# Antibody contacts on the copper-sensing repressor CsoR

The site on CsoR, a copper-sensing transcriptional repressor from Leuconostoc, posed a mixed chemical problem. A helical face bearing glycines, a methionine and several amides ran into a cluster of acidic side chains with an arginine beside them. An antibody Fv had to cover the largely uncharged surface while accommodating both signs of charge close by.

Target sequence: MNTIAYQYENIQNRLKRSAGQINGIVNMIDEERPCEEVVTQLSAVRASLDKAIKLVIAENIRNCSEAETGSEQYQKALELLVRAK

Starting Fv: VH: EVQLQESGPSLVKPSQTLSLTCSVTGDSVSSQQQSWIRKFPGNKLEYMGYINRRGKLNYHPSLKSRISITRDTSKNQYYLQLNSVTTEDTATYYCARAADLYWGQGTSVTVSS VL: DIVLTQSPATLSVTPGDSVSLSCRASQSINNFLHWYQQKSHESPRLLIKYTNTLLSGIPSRFSGSGSGTDFTLSINSVETEDFGMYFCQQSFSRPKTFGGGTKLEIK

Residues are numbered sequentially along each chain, without an antibody numbering scheme. Nothing was measured at the bench, and every structure and effect described here was computed. Each trial was built on and compared with the baseline, the best design up to that point.

## Light-chain contacts on the helical face

Trial 1 combined light-chain Phe32→Leu and Tyr50→Ile. Phe32 had rested against target Gln21, Gly24, Met28 and Gln41, while Tyr50 had covered Met28 and Glu37 and hydrogen-bonded to Arg33 and Glu37. The pair was a predicted loss. The complex could not be modelled reliably, so the new contacts were unknown, though smaller aliphatic groups may have covered this surface less well than rings.

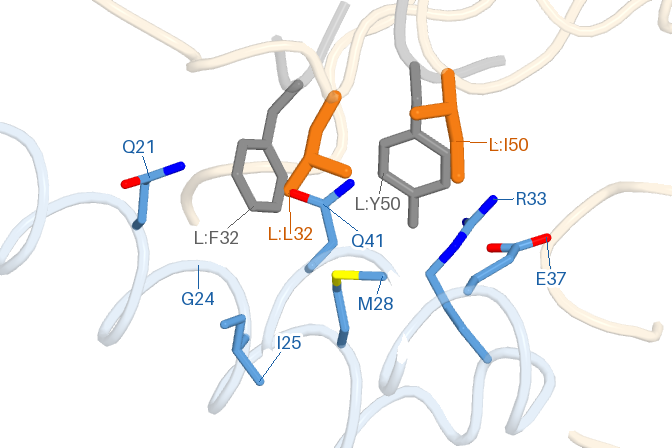
Light-chain Phe32→Leu and Tyr50→Ile near target Gly24, Met28, Glu37 and Gln41, with old side chains gray, new ones orange and target residues blue. Here and below, any dashes link polar atoms that lie close in one sampled model; the text counts only contacts that most of the models share.

Trial 2 paired light-chain Phe32→Leu with Ser93→Leu, at a position that had only grazed target Asn27. This was expected to reduce affinity, and again no dependable binding geometry emerged. Suspicion fell on the shared removal of Phe32, although that mutation was never tested alone.

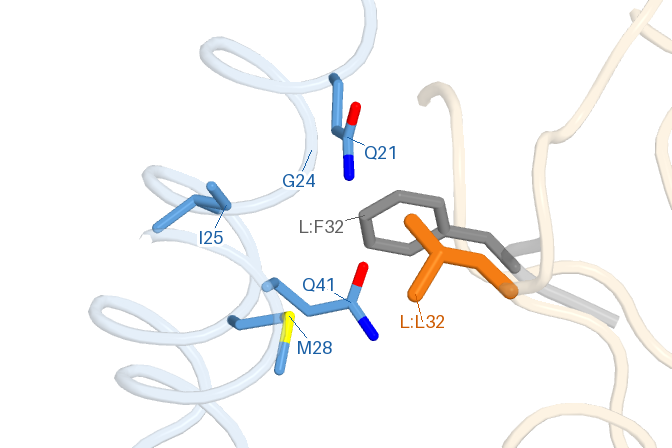
Light-chain Phe32→Leu beside target Gln21, Gly24, Met28 and Gln41.

## The heavy chain at the acidic turn

In trial 3, heavy-chain Arg53→Ile replaced a residue that met target Glu32 through packing, a salt bridge and a backbone hydrogen bond. Predicted affinity was essentially unchanged, and the baseline stayed. Isoleucine preserved everything but the salt bridge, suggesting that this charge pair had added little.

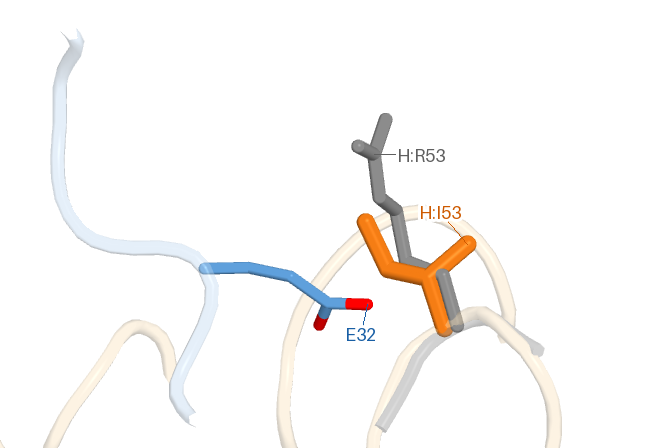
Heavy-chain Arg53→Ile next to target Glu32.

Trial 4 made heavy-chain Gln33→Tyr and Arg53→Ser. Gln33 had leaned on target Glu31, and Arg53 on Glu32. A predicted gain made this the new baseline. Tyr33 lay against both glutamates and added a backbone hydrogen bond with Glu32, while Ser53 kept its position's backbone bond and hydrogen-bonded to Glu32 in place of the salt bridge. These contacts apparently outweighed those that heavy-chain Tyr50 gave up with Asp30 and Glu31, but the trial could not divide the credit.

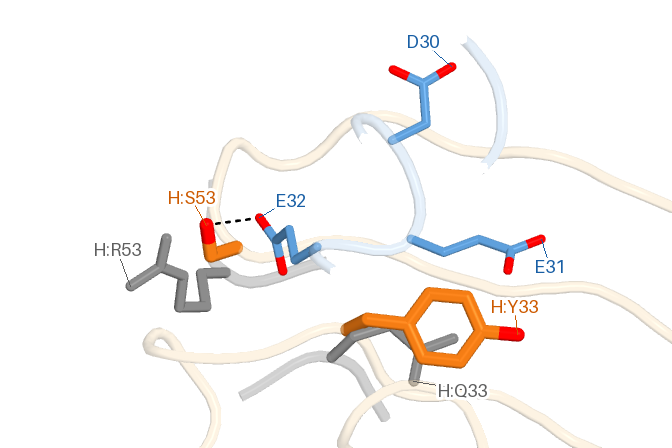
Heavy-chain Gln33→Tyr and Arg53→Ser by target Asp30, Glu31 and Glu32.

Trial 5 applied heavy-chain Ser53→Arg and light-chain Ser93→Thr. The first serine had hydrogen-bonded to target Glu32, and the second had brushed Asn27. The result was a predicted loss. Arg53 restored the salt bridge, and Thr93 remained marginal. A short hydrogen bond may have suited Glu32 better than a flexible charge pair, though the threonine could have contributed.

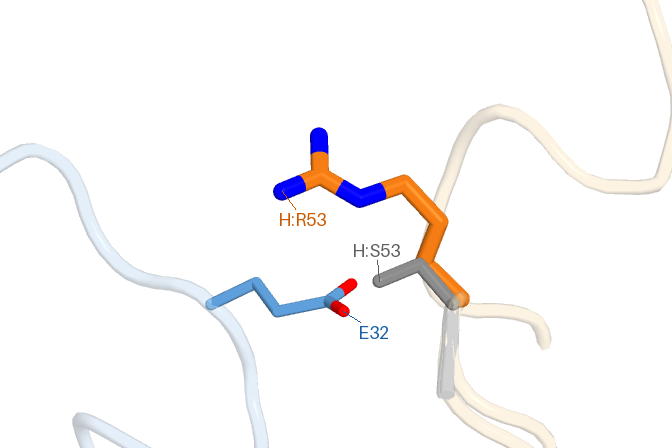
Heavy-chain Ser53→Arg facing target Glu32.

Heavy-chain Tyr33→Leu, in trial 6, removed the ring spanning target Glu31 and Glu32. It was expected to reduce affinity. Leucine kept the backbone hydrogen bond but lay against Glu31 only, and renewed contact between heavy-chain Tyr50 and Glu31 did not compensate. The broader ring probably fitted the turn better.

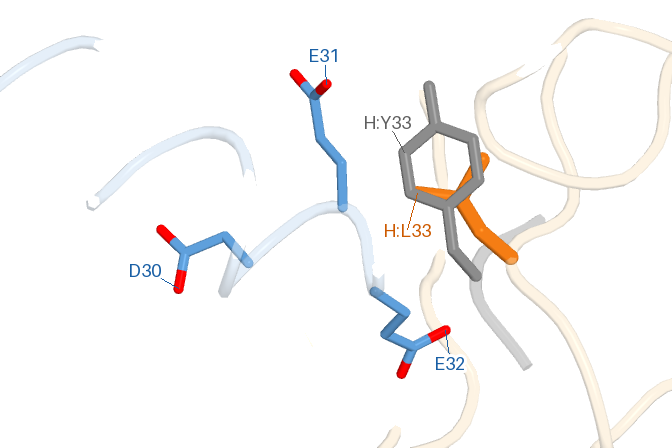
Heavy-chain Tyr33→Leu near target Asp30, Glu31 and Glu32.

Trial 7 tested heavy-chain Ser53→Gln, changing the side chain that hydrogen-bonded to target Glu32. A predicted loss followed. Glutamine retained only the backbone bond, although heavy-chain Ala99 gained one with Arg33. Polarity alone seemed insufficient, perhaps because serine's short reach placed its donor where the carboxylate could use it.

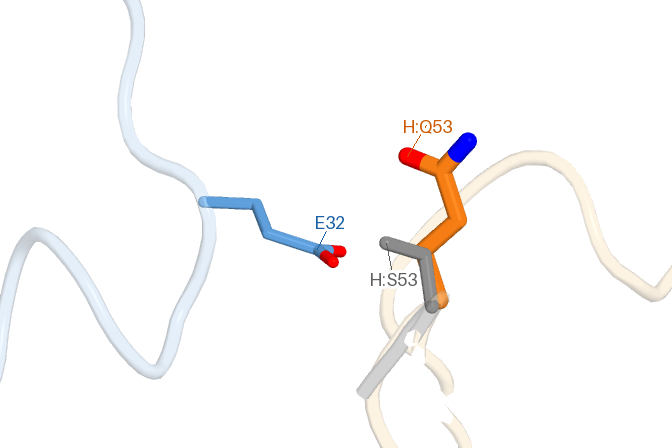
Heavy-chain Ser53→Gln alongside target Glu32.

## Charges and rings around Arg33

Trial 8 joined heavy-chain Tyr33→Asp with light-chain Phe92→Leu. Tyr33 had covered target Glu31 and Glu32, and Phe92 had sat on Gly20 with a backbone hydrogen bond to Asn27. Together they were expected to reduce affinity. Both positions kept their backbone bonds but lost their packing, and Asp33 brought negative charge close to Glu32. Repulsion or lost coverage could each have been responsible.

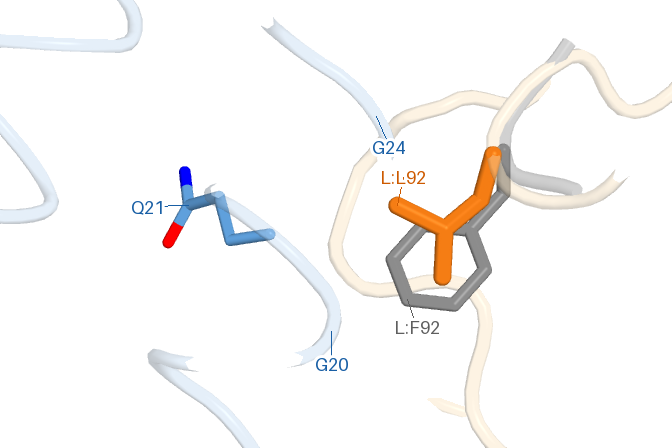
Light-chain Phe92→Leu near target Gly20, Gln21 and Gly24.

In trial 9, heavy-chain Tyr33→Leu was accompanied by light-chain Lys49→Asp. Besides the ring over Glu31 and Glu32, this removed a framework lysine that lay against target Glu37 and formed a salt bridge with it. The predicted loss was large. Asp49 paired with Arg33 but sat near the like charge of Glu37, and light-chain Tyr50 lost its hydrogen bond to that glutamate. Leu33 behaved as in trial 6, where it had cost less alone, so the charge reversal probably did the extra damage.

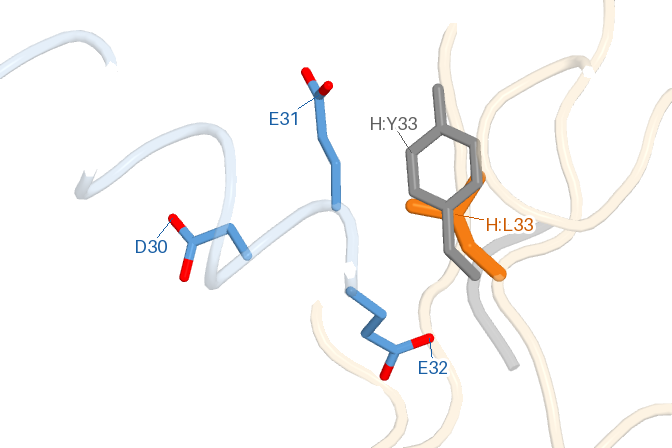
Heavy-chain Tyr33→Leu beside target Asp30, Glu31 and Glu32.

Trial 10 introduced light-chain Tyr50→Thr and Lys96→Arg. Tyr50 had contacted target Met28, Arg33 and Glu37, hydrogen-bonding to the latter two, while Lys96 had packed and paired with Glu31. This combination was a predicted loss. Thr50 only skimmed Arg33 and Gln41, and Arg96 kept the salt bridge without the packing. Light-chain Arg94 also eased off Asn27. Reduced coverage was a likely cause, with neither mutation isolated.

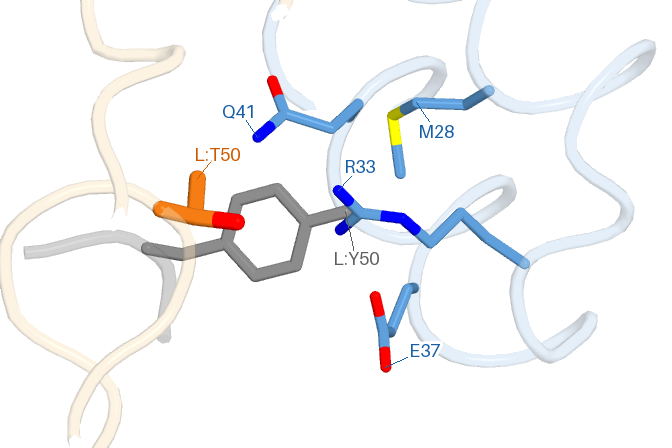
Light-chain Tyr50→Thr among target Met28, Arg33, Glu37 and Gln41.

Trial 11 made light-chain Tyr50→Phe alone, deleting the hydroxyl from the residue that hydrogen-bonded to target Arg33 and Glu37. The mutation was expected to enhance affinity and entered the baseline. Phe50 lost both hydrogen bonds but still lay against Met28, Arg33 and Glu37, and now reached Gln41. The ring appeared to be the useful part. A hydroxyl must shed water to enter an interface, and its bonds may not have repaid that cost.

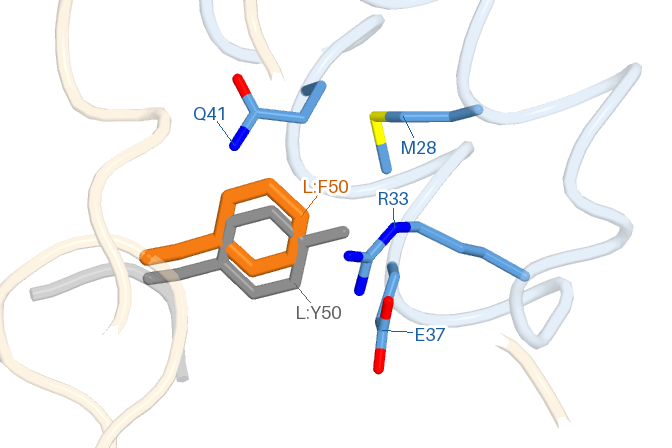
Light-chain Tyr50→Phe amid target Met28, Arg33, Glu37 and Gln41.

Light-chain His34→Tyr, in trial 12, enlarged a residue in faint contact with target Arg33. The prediction was neutral, and the mutation was not kept. Tyr34 settled against Arg33, and light-chain Asn30 and Asn31 gained hydrogen bonds to Gln21. However, light-chain Phe50 lost contact with Arg33, as did Phe32 with Gln41, so gains and losses seemed to cancel.

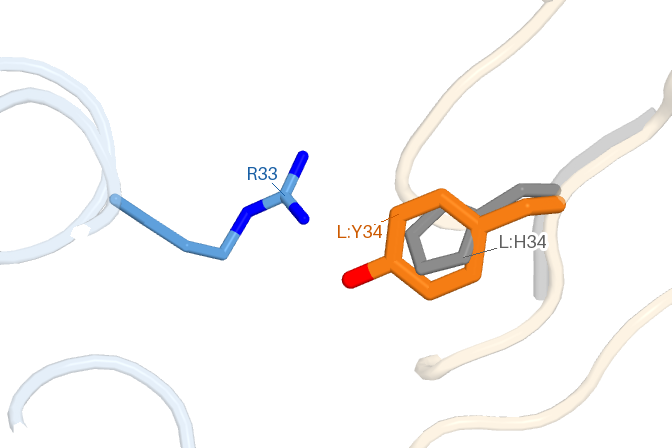
Light-chain His34→Tyr next to target Arg33.

## The loops along Asp30 to Arg33

Trial 13 was heavy-chain Tyr50→Leu, at a residue by then only just reaching target Asp30. It was expected to reduce affinity. Leu50 made no consistent contact with the target. So small a contact change hardly explained the result, and the tyrosine may have supported neighbouring antibody residues.

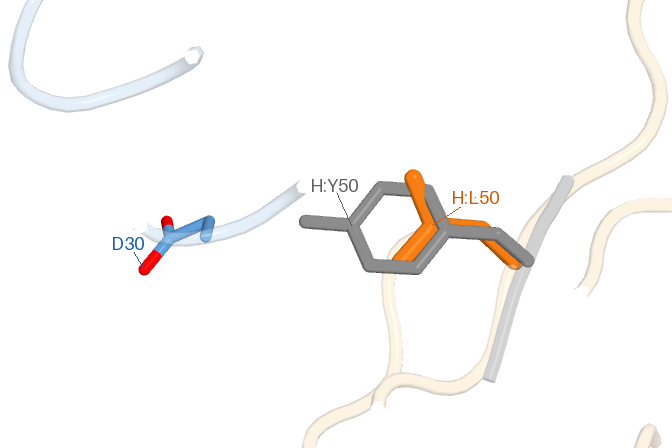
Heavy-chain Tyr50→Leu near target Asp30.

Trial 14 combined heavy-chain Asn52→His with light-chain Phe32→His. Asn52 had hydrogen-bonded to the backbone of target Asp30 and rested on Glu32, while Phe32 had spanned Gln21, Gly24, Met28 and Gln41. The outcome was a predicted loss. His52 touched Asp30 and Glu32, but its hydrogen bond went to Glu32, and heavy-chain Arg54 lost its salt bridge there. His32 hydrogen-bonded to Gln41 but packed only against Gly24 and Met28. Either change could have outweighed the packing gained by nearby light-chain residues.

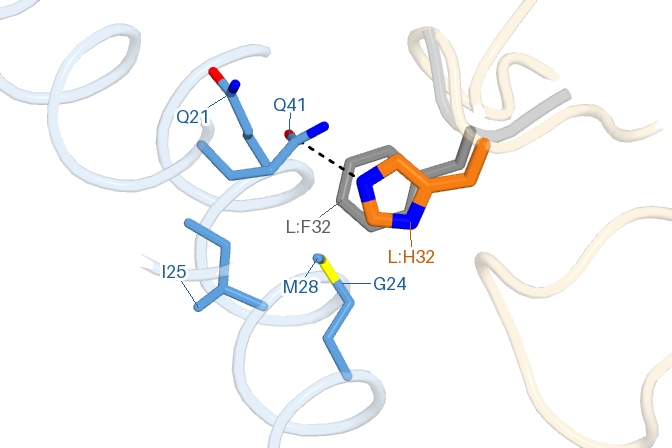
Light-chain Phe32→His by target Gln21, Gly24, Met28 and Gln41.

In trial 15, heavy-chain Ala99→Pro altered a small residue lying against target Arg33. No clear change in affinity was predicted, so alanine stayed. Proline touched Glu31 as well as Arg33, and heavy-chain Tyr50 regained contact with Glu31. The loss of the salt bridge between heavy-chain Arg54 and Glu32 may have offset this.

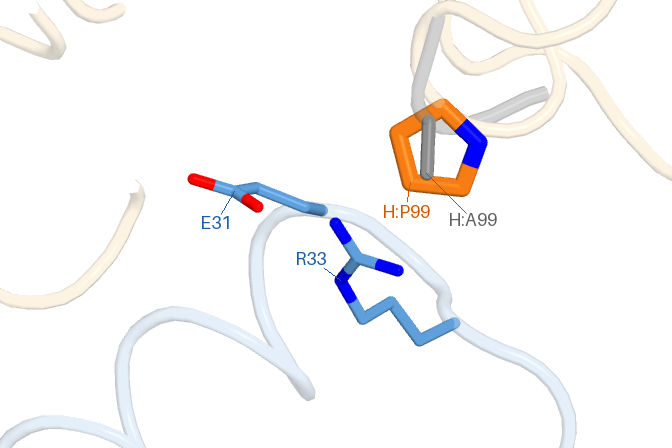
Heavy-chain Ala99→Pro beside target Glu31 and Arg33.

Trial 16 brought together heavy-chain Asn52→Asp and light-chain Phe50→Arg. The asparagine had bonded to the backbone of target Asp30 and touched Glu32, and the ring had covered Met28, Arg33, Glu37 and Gln41. The pair was expected to reduce affinity. Asp52 lost that bond and sat near Glu32, while heavy-chain Arg54 and Lys56 lost their salt bridges to Glu32 and Asp30, respectively. Arg50 paired with Glu37 but approached Arg33. Both mutations thus put like charges together, which plausibly outweighed new light-chain contacts with Gly20 and Gln21.

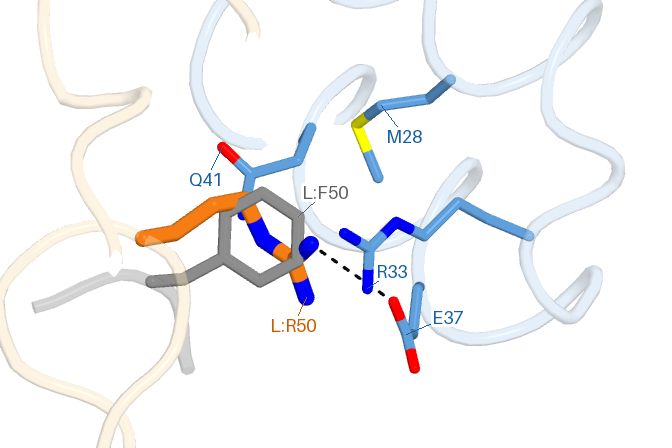
Light-chain Phe50→Arg among target Met28, Arg33, Glu37 and Gln41.

## The helix around Gly20

Trial 17 made light-chain Asn30→Thr and Phe92→Ile. Asn30 had hydrogen-bonded to the backbone of target Arg17, and Phe92 had rested on Gly20 with a backbone hydrogen bond to Asn27. The pair was a predicted gain and was carried forward. Thr30 traded the Arg17 bond for packing against Gln21, while Ile92 kept the Gly20 and Asn27 contacts and added a backbone bond with Asn23. These β-branched residues may have sat more snugly on the helix, though their separate effects were unknown. Heavy-chain Tyr33 lost its packing on Glu32, so that contact did not appear essential.

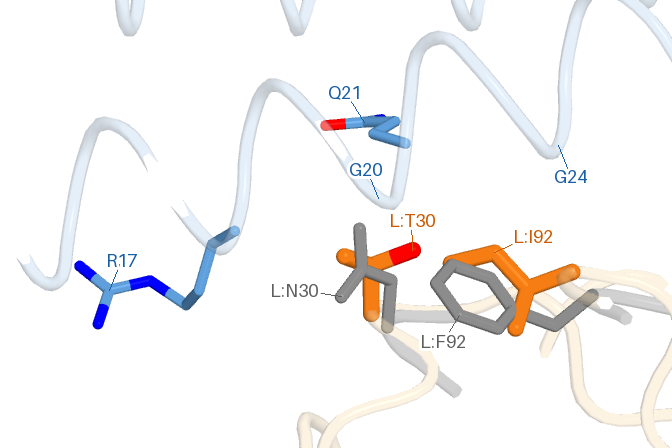
Light-chain Phe92→Ile and Asn30→Thr near target Arg17, Gly20, Gln21 and Gly24.

## What the site asked of a binder

The best design came from trial 17 and carried heavy-chain Tyr33 and Ser53 with light-chain Thr30, Phe50 and Ile92. It showed a large predicted gain over the starting Fv, with moderate confidence in the modelled interface.

Best design: VH: EVQLQESGPSLVKPSQTLSLTCSVTGDSVSSQYQSWIRKFPGNKLEYMGYINSRGKLNYHPSLKSRISITRDTSKNQYYLQLNSVTTEDTATYYCARAADLYWGQGTSVTVSS VL: DIVLTQSPATLSVTPGDSVSLSCRASQSITNFLHWYQQKSHESPRLLIKFTNTLLSGIPSRFSGSGSGTDFTLSINSVETEDFGMYFCQQSISRPKTFGGGTKLEIK

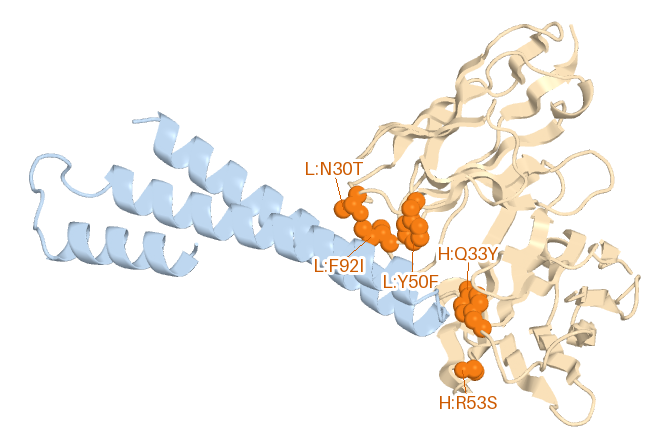
The whole final complex, with the target pale blue, the binder pale orange and side chains that differ from the start shown as orange spheres.

On the helical face, the predictions favored nonpolar rings around target Met28. Light-chain position 50 did best as phenylalanine, and every design replacing light-chain Phe32 lost ground, though always with a second mutation. Near Gly20 and Gln21, light-chain Thr30 and Ile92 were favored as a pair.

At the acidic turn, the predictions favored tyrosine at heavy-chain position 33 against target Glu31 and a short hydroxyl donor at position 53 for Glu32. Heavy-chain Tyr50 was worth keeping despite its sparse contact, and Asn52 remained bonded to the Asp30 backbone. Positive side chains met the carboxylates: heavy-chain Arg54 and Lys56 and light-chain Arg94 at Asp30, Arg54 also at Glu32, light-chain Lys96 at Glu31 and light-chain Lys49 at Glu37.

The predictions argued against placing acids beside target Glu32 or Glu37 and against shrinking the rings over Met28. They also gave no support to adding arginine simply to form another salt bridge, particularly near target Arg33.